# Antibody recognition of a putative pterin-4-alpha-carbinolamine dehydratase

An arginine projected from a helix of the target and, in the starting model, was held by salt bridges from glutamates of the antibody's heavy chain. The target was a putative pterin-4-alpha-carbinolamine dehydratase from Actinomycetota, possibly one domain of a larger protein, and the binder was an antibody Fv. All structures and effects on binding described here were computed, and none was measured.

Target sequence: MAWHEEGSALVQDYEFGDFAGAIRFVNEVARLAEAKGHHPDILIHGWNKVRLTLSTHTSGTVTDLDRGLAADIDDL

Starting antibody: VH: EVKLLESGGGLVQPGGSLKLSCAASGFNLARTIMNWVRQAPGKGLEWIGEISALGTDTNYTPSLKDKFIISRDNAKNTLYLQMIKVRSEDTALYYCVRERVGVAILSSWGQGTLVTVSA VL: QAVVTQESALTTSPGETVTLTCRSSTGTVAGVGDANWVQEKPDHLFTGLIGGKGIRMPGVPARFSGSLIGDKAALTITGAQTEDEAIYFCALLYSGLWVFGGGTKLTVL

Predicted starting complex, target first:
């Protein structure tokens, strides 16, 4: 699975075995985002699915900060 | 080129304590959930627990809670397992294991360090 | 706590297709969807093969595939080779806890 652009954002979708697995992943993303000072939109849906959306609101486009966060998330 | 190297194993008496280390290289340890797993002689694998990438949260197999403390020093690229009041059934090879949490995979394993608990 | 069950041993021949299975005592489909497959070769050499949703690790031969068959996770080796002789562990992630199966000893004769 790879990040793709949707409009002015990078988007990635994830699916886990249960709700606890999805929350576990979201908690790691949240800790990383807080440490970096750049935060994705995080949607947990369908009980075991997560959508991450990365964008830079001040620019209205995908920036190197978004790409950097995406790369860091891929390292998780 | 991911490398995980456990150390600190050896002979320990029942009731004693021992702190194992895992030296990590070839990846960013600070971005990775790390796990400890053990294998007793002639037995299968038993997951001990995990620690979050930033070291702020740990989770353990419930029956092993209070027997182990997992910690990390990301500046030293090192993961630790503190063993508390060891018993003979704690004799095992102890492995540190890298996890890729976005894909839920236990991707890289160390060679293990042997802990022998003997009176 | 879930118990993860695997065949204790299987024998196959070079070129044959062999399927290893892994199931939870609770039987939940969600749990088997995160099944990991780990290979142990002599001198305790462990290698991750397959992660959640059947994702193959980089460098793992294409003959290894992960899937669901009914309420079981399955590792299929299509065209087994002599170097595939190993012990294969299944691990399931339940409520934030990894649970390993007992391992399947695969012999390739």
């Amino acid at each position: 699975m790879a990040w793709h652009e949707e409009g002015s954002a990078l988007v990635q979708d994830y699916e886990f075995g249960d709700f606890a697995g999805a929350i576990r992943f979201v908690n790691e993303v949240a800790r990383l985002a807080e440490a970096k000072g750049h935060h994705p939109d995080i949607l947990i849906h369908g009980w075991n699915k997560v959508r991450l959306t990365l964008s830079t609101h001040t620019s209205g486009t995908v920036t190197d900060l978004d790409r950097g966060l995406a790369a860091d998330i891929d390292d998780l | 080129e991911v490398k995980l190297l456990e150390s600190g194993g050896g002979l320990v008496q029942p009731g004693g304590s021992l702190k194992l280390s895992c030296a990590a290289s070839g990846f960013n340890l600070a971005r990775t959930i790390m796990n400890w797993v053990r294998q007793a002689p002639g037995k299968g694998l038993e997951w001990i627990g995990e620690i979050s990438a930033l070291g702020t949260d740990t989770n353990y197999t419930p029956s092993l809670k209070d027997k182990f403390i997992i910690s990390r020093d990301n500046a030293k690229n090192t993961l630790y397992l503190q063993m508390i009041k060891v018993r003979s059934e704690d004799t095992a090879l102890y492995y540190c294991v890298r996890e890729r949490v976005g894909v839920a995979i236990l991707s890289s394993w160390g060679q293990g360090t042997l802990v022998t608990v003997s009176a | 706590q879930a118990v993860v069950t695997q065949e204790s041993a299987l024998t196959t021949s070079p070129g044959e297709t062999v399927t290893l299975t892994c199931r939870s005592s609770t039987g939940t489909v969600a749990g088997v969807g995160d099944a990991n497959w780990v290979q142990e070769k002599p001198d305790h050499l462990f290698t991750g093969l397959i992660g959640g949703k059947g994702i193959r690790m980089p460098g793992v031969p294409a003959r290894f595939s992960g899937s669901l068959i009914g309420d079981k996770a399955a590792l299929t080796i299509t065209g087994a080779q002599t170097e595939d002789e190993a012990i294969y562990f299944c691990a399931l992630l339940y409520s934030g806890l990894w649970v390993f199966g007992g391992g399947t000893k695969l012999t390739v004769l």

Numbering runs sequentially along each chain. The prefixes H: and L: mark the antibody's heavy and light chains, and residues without a prefix belong to the target.

The central arginine, Arg24, paired with H:Glu50 and H:Glu99. Its helix continued through Phe25, Glu28, Arg31 and Leu32. The heavy chain also reached the target's acidic C-terminal stretch, from Asp72 to Leu76, while the light chain met the strand and loop running from Glu15 to Asp18. Each design was made from, and compared with, the template: the best sequence found up to that point, initially the starting antibody.

## 1. Glutamate at H:102

H:G102E, in CDR-H3, scored below the template. The original glycine had lain at the edge of contact with Tyr14, Phe16, Phe25 and Leu76. With glutamate, the complex could not be placed reliably, so no new contacts could be assigned. A carboxylate may have been unwelcome among hydrophobic side chains so near the acidic end of the target.

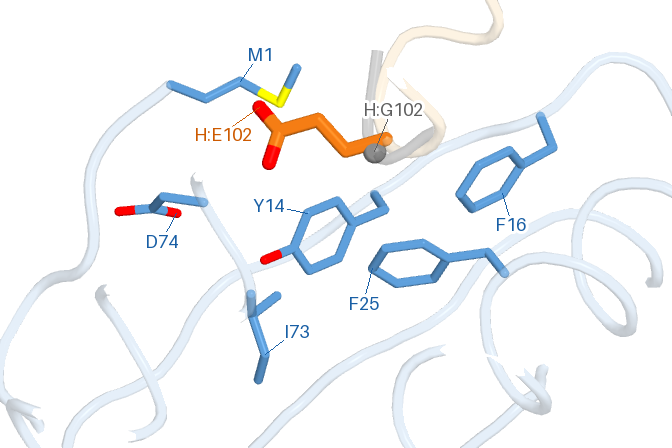
H:G102E is shown with Tyr14, Phe16, Phe25 and Asp74, with the old side chain in gray, the new one in orange and target residues in blue. Throughout, dashed lines are the polar contacts of just the one model drawn; only those that persist from model to model count as bonds in the text.

## 2. Lysine at H:100

With H:R100K, predicted binding was essentially unchanged, and the template was kept. H:Arg100 of CDR-H3 had donated a hydrogen bond to the backbone of Asp74, whereas lysine only brushed Asp74 and Leu76. That bond therefore seemed dispensable here, perhaps because lysine preserved a flexible, positively charged side chain beside the aspartates.

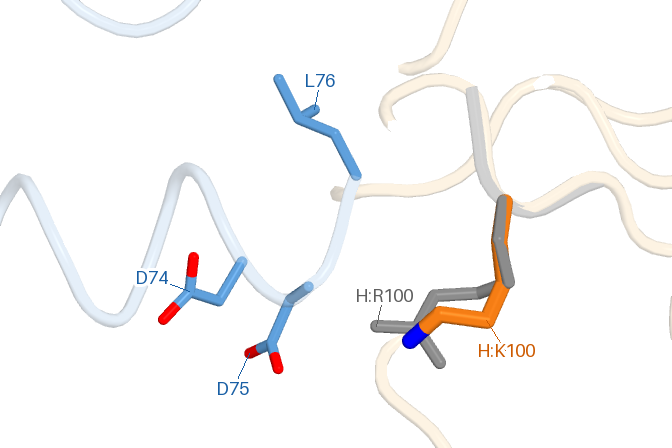
H:R100K is shown with Asp74, Asp75 and Leu76.

## 3. Isoleucine at L:53

L:K53I was predicted to diminish binding. The CDR-L2 lysine had rested against Glu15, but isoleucine found no lasting partner, and the hydrogen bond from L:Asp34 to the backbone of Gly17 also disappeared. A shorter, uncharged side chain was probably a poor match for the glutamate, and may have loosened the light chain's hold on the adjoining loop.

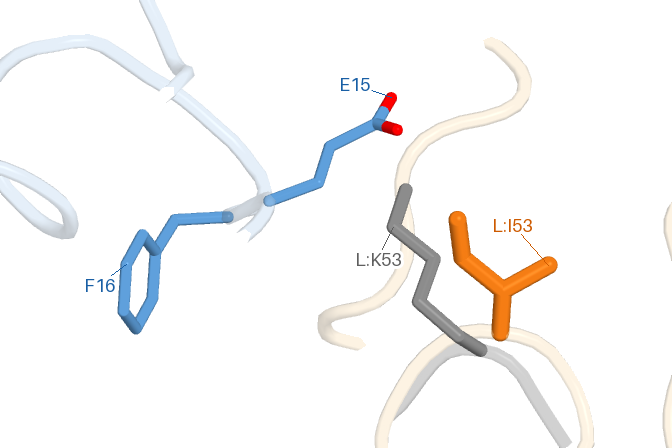
L:K53I is shown with Glu15 and Phe16.

## 4. Asparagine at H:33

H:I33N brought a large predicted loss. In the template, this CDR-H1 isoleucine lay against Glu28 on the central helix; the mutant gave no trustworthy arrangement of the complex. Even a charged residue such as glutamate offers methylene groups for nonpolar contact. Asparagine may have removed that fit or disturbed the antibody's own loops, and the uncertain model could not distinguish the two.

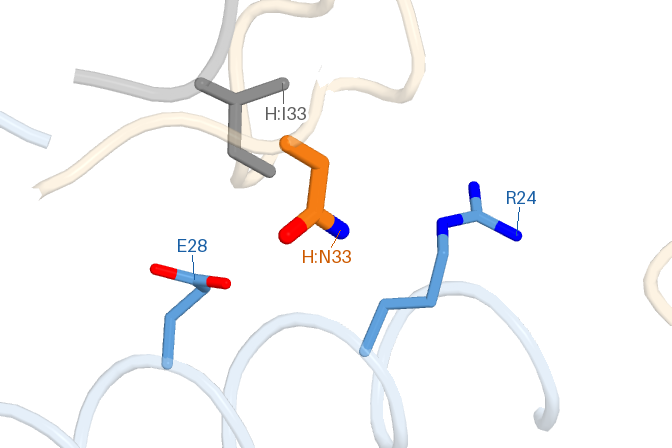
H:I33N is shown with Arg24 and Glu28.

## 5. Arginine at H:102

H:G102R was predicted to boost binding and became the template. Where glycine had made only glancing contact, arginine settled against Tyr14, Phe25, Asp74 and Leu76 and formed a hydrogen bond to the backbone of Asp74. The gain came despite the loss of a backbone hydrogen bond between H:Val101 and Leu76.

Arginine combines an aliphatic stem, suited to hydrophobic surfaces, with a positive tip that donates hydrogen bonds. Together with the glutamate result, this suggested that the position had room for a long side chain but was sensitive to its charge.

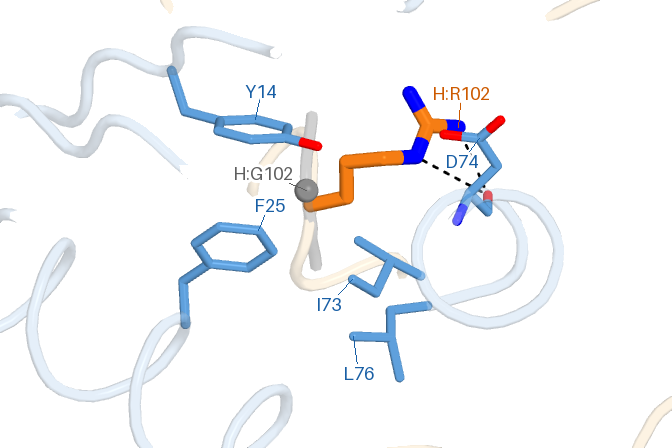
H:G102R is shown with Tyr14, Phe25, Asp74 and Leu76.

## 6. Asparagine at H:31

Predicted binding was reduced by H:R31N. H:Arg31 of CDR-H1 had leaned on Leu32 and Asp72 and formed a salt bridge with the latter. Asparagine merely skirted these residues, along with the target's Arg31, Asp75 and Leu76. It evidently lacked the reach for the packing and the charge for the ion pair.

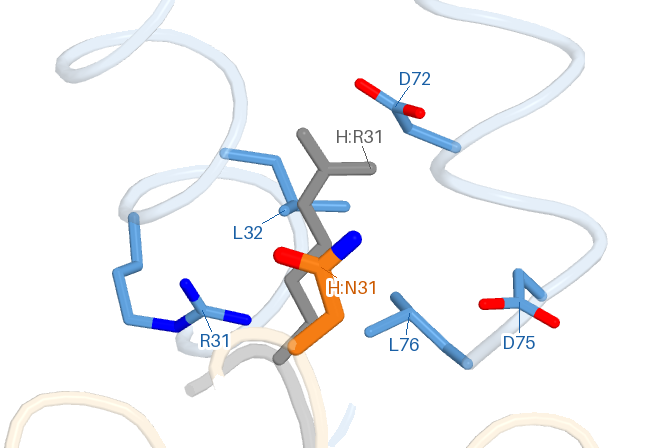
H:R31N is shown with the target's Arg31, Leu32, Asp72, Asp75 and Leu76.

## 7. Lysine at L:32

L:V32K scored about level with the template and was not retained. The CDR-L1 valine had no persistent contact with the target, and lysine only grazed Gly17. A backbone hydrogen bond appeared between neighboring L:Gly33 and Gly17, but this peripheral addition brought no predicted benefit.

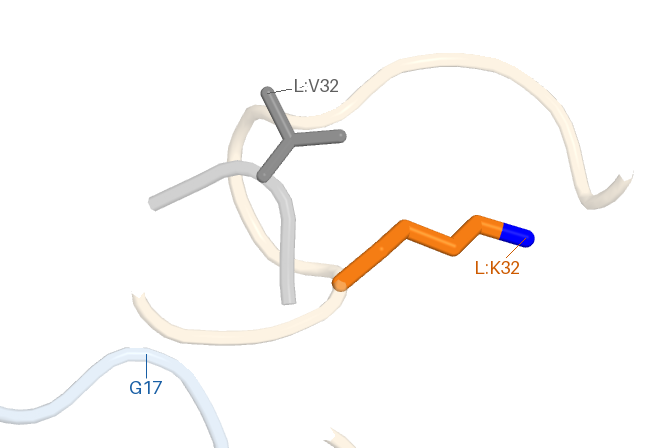
L:V32K is shown with Gly17, with the previous antibody superimposed on the new pose.

## 8. Aspartate at H:54

H:L54D scored above the template and was carried forward together with H:G102R. The CDR-H2 leucine had made packing contact with Arg31, and aspartate replaced this with a salt bridge to the same residue. Leucine could offer that arginine only a nonpolar surface, so answering its charge was the likely source of the predicted gain.

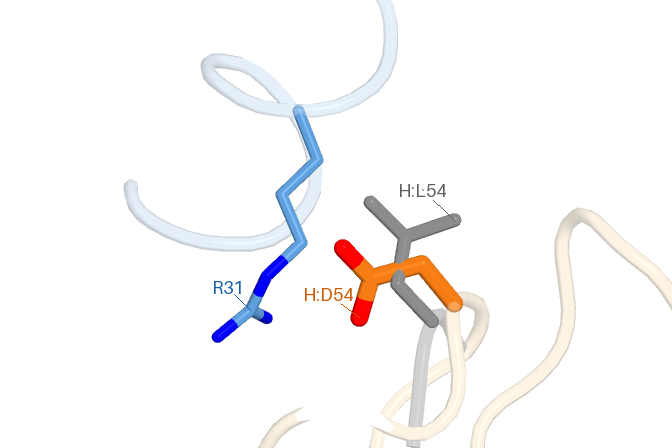
H:L54D is shown with the target's Arg31.

## 9. Histidine at H:100

The result of H:R100H was a predicted loss. In this template, H:Arg100 hydrogen-bonded to the backbones of Asp74 and Leu76 and also lay against Leu76. Histidine kept only marginal contact with Asp75 and Leu76. Lysine had been tolerated without a hydrogen bond, although in an earlier template, so the likelier explanation was that histidine is shorter and mostly uncharged at neutral pH.

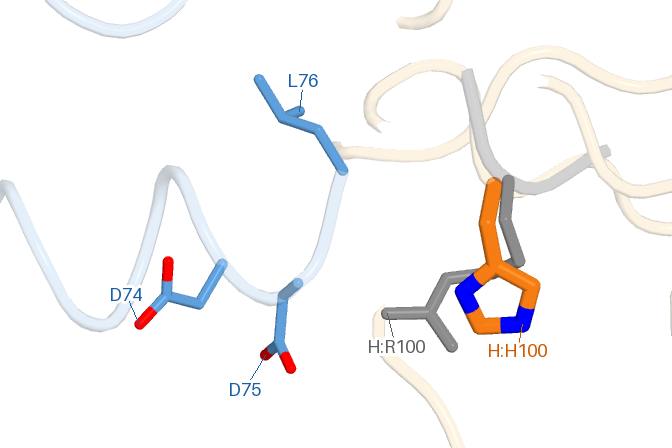
H:R100H is shown with Asp74, Asp75 and Leu76.

## 10. Serine at H:53

Predicted binding was improved by H:A53S, which joined H:G102R and H:L54D in the template. The CDR-H2 alanine had already hydrogen-bonded to Glu28 through its backbone. Serine kept that bond and added one from its hydroxyl, offering the carboxylate a further donor with little extra bulk. Elsewhere, H:Arg100 gained a salt bridge with Asp75, so the benefit may not have been entirely local.

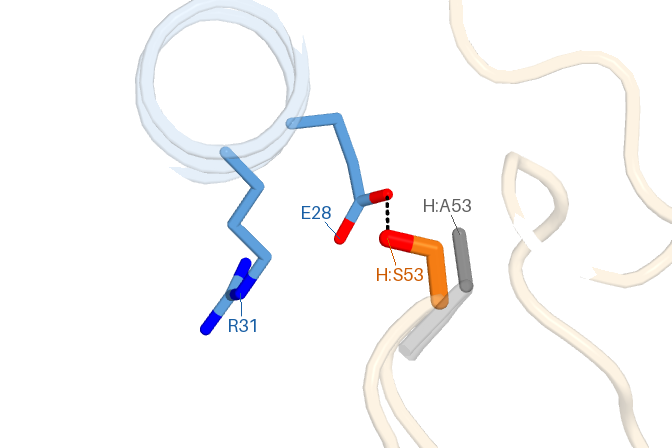
H:A53S is shown with Glu28 and Arg31.

## 11. Tyrosine at L:93

L:L93Y left predicted binding much as it was, and leucine was retained. The CDR-L3 leucine had flanked Arg24; tyrosine did the same and also reached Gly21. H:Ile33 and H:Val101 closed against Arg24 as well. The site thus accommodated an aromatic ring, although the contacts did not explain why the extra packing earned nothing.

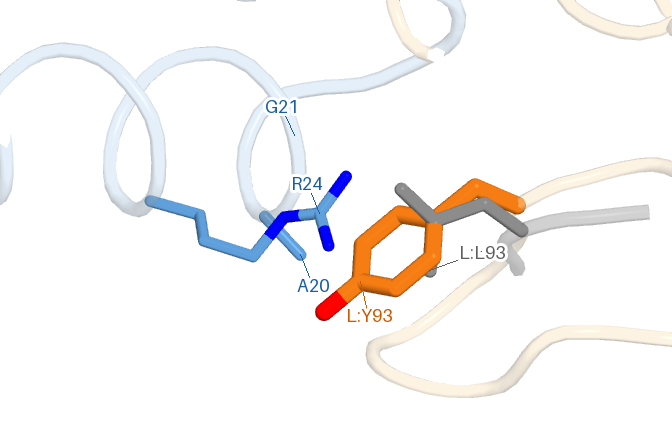
L:L93Y is shown with Ala20, Gly21 and Arg24.

## 12. Lysine at L:32 in the updated template

L:V32K, now combined with H:L54D and H:A53S, again gave neither a predicted gain nor a loss and was set aside. Neither valine nor lysine engaged the target consistently. In the heavy chain, H:Thr56 gained a hydrogen bond to Arg31, while H:Arg31 lost its packing against Asp72. These distant shifts had no evident link to the mutation.

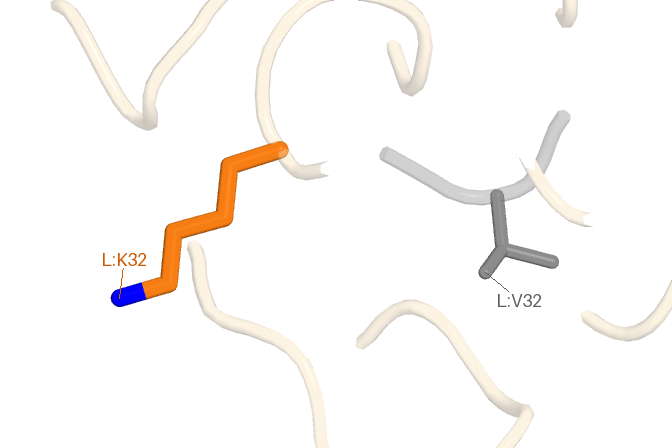
L:V32K is shown with the previous antibody superimposed on the new pose and no target residue near enough to be drawn.

## 13. Lysine at L:31

L:G31K made no appreciable difference to predicted binding, and the template stood. The CDR-L1 glycine had been out of regular contact, and lysine reached only the fringes of Gly17 and Trp47, with no ion pair. The hydrogen bond between H:Thr56 and Arg31 appeared here too, again without a net benefit.

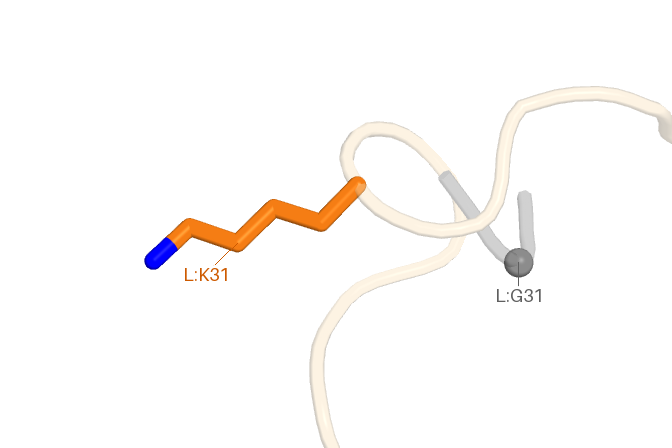
L:G31K is shown with the previous antibody superimposed on the new pose and no target residue within drawing range.

## 14. Threonine at L:30

Predicted binding was effectively unchanged by L:A30T, which was not adopted. Alanine had made fleeting contact with Gly17 and Trp47, whereas threonine maintained none, and L:Lys53 no longer rested against Glu15. Like its neighbors in CDR-L1, this position seemed too peripheral for its side chain to matter much.

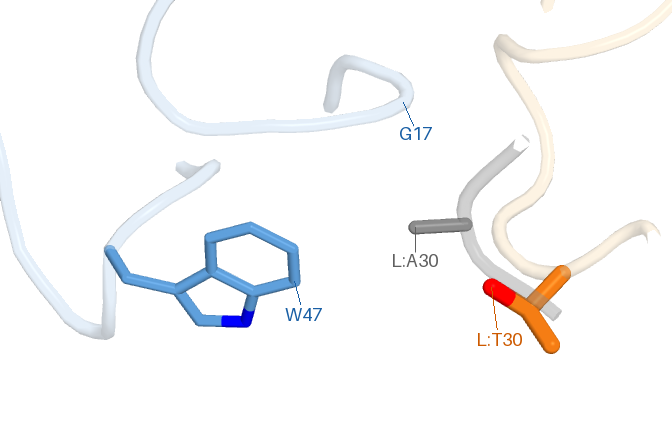
L:A30T is shown with Gly17 and Trp47.

## 15. Phenylalanine at H:52

H:S52F scored below the template. The small CDR-H2 serine had sat just within reach of Glu28 and Arg31. Phenylalanine pressed against Arg24 and Arg31, but the backbone hydrogen bond from H:Ser53 to Glu28 was lost. The ring probably displaced the loop, at a cost that its own contacts did not repay.

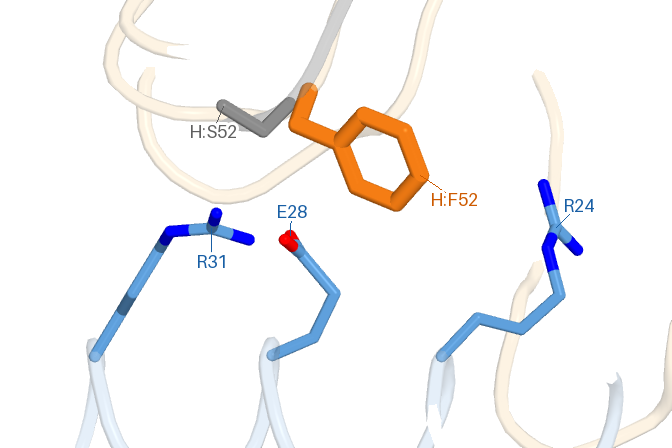
H:S52F is shown with Arg24, Glu28 and Arg31.

## 16. Lysine at L:93

L:L93K was predicted to diminish binding. Lysine lay along Arg24 as leucine had, but brought a positive charge close to the guanidinium group. Because neutral tyrosine had been tolerated, repulsion was a likelier cause than size. Farther away, H:Thr56 again bonded to Arg31, and H:Arg31 lost both its packing against Asp72 and its proximity to the like-charged Lys36.

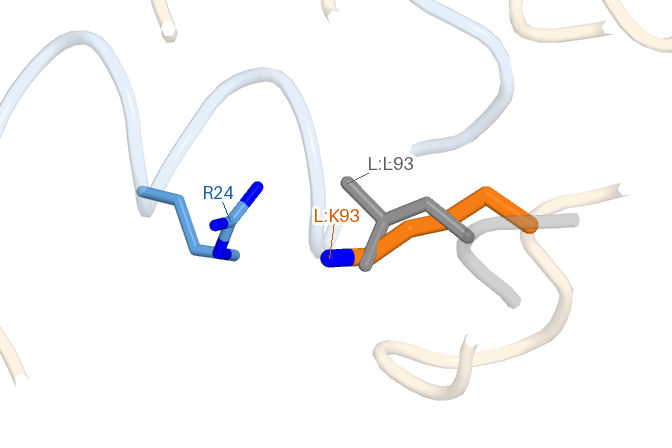
L:L93K is shown with Arg24.

## What the target wanted from a binder

The best design was that of section 10, carrying H:A53S, H:L54D and H:G102R. It scored far above the starting antibody, and its interface was predicted with confidence.

Final antibody: VH: EVKLLESGGGLVQPGGSLKLSCAASGFNLARTIMNWVRQAPGKGLEWIGEISSDGTDTNYTPSLKDKFIISRDNAKNTLYLQMIKVRSEDTALYYCVRERVRVAILSSWGQGTLVTVSA VL: QAVVTQESALTTSPGETVTLTCRSSTGTVAGVGDANWVQEKPDHLFTGLIGGKGIRMPGVPARFSGSLIGDKAALTITGAQTEDEAIYFCALLYSGLWVFGGGTKLTVL

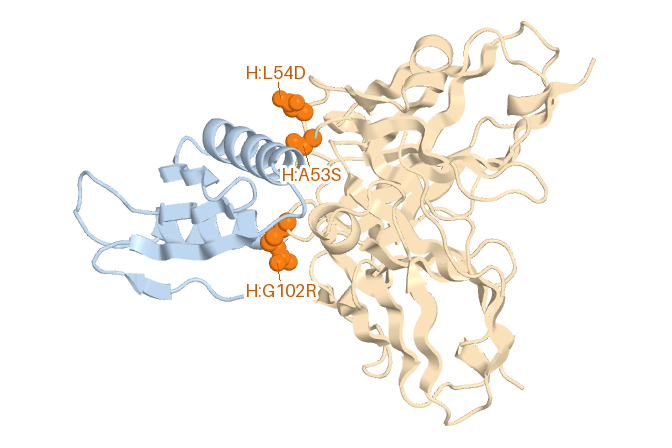
The final complex is shown with the target in pale blue, the antibody in pale orange and the mutated side chains as orange spheres.

Along the central helix, the predictions favored acidic partners for the arginines: H:Asp54 for Arg31, and the untested H:Glu50 and H:Glu99 for Arg24. An uncharged leucine or tyrosine at L:93 suited the flank of Arg24. Glu28 was best served by nonpolar packing from H:Ile33 and a small hydrogen-bond donor at H:53, with H:52 kept small.

Toward the acidic C-terminal stretch, they favored long, positive side chains: arginine at H:31 and H:102, and arginine, or possibly lysine, at H:100. H:Val101 and H:Arg102 together covered the hydrophobic surface around Phe25 and Leu76. On the light chain, lysine at L:53 complemented Glu15, while the mutations at L:30 to L:32 offered nothing.

The predictions argued against negative charge at H:102, positive charge at L:93, a bulky ring at H:52, shorter uncharged replacements for the basic residues at H:31, H:100 and L:53, and above all the polar asparagine at H:33.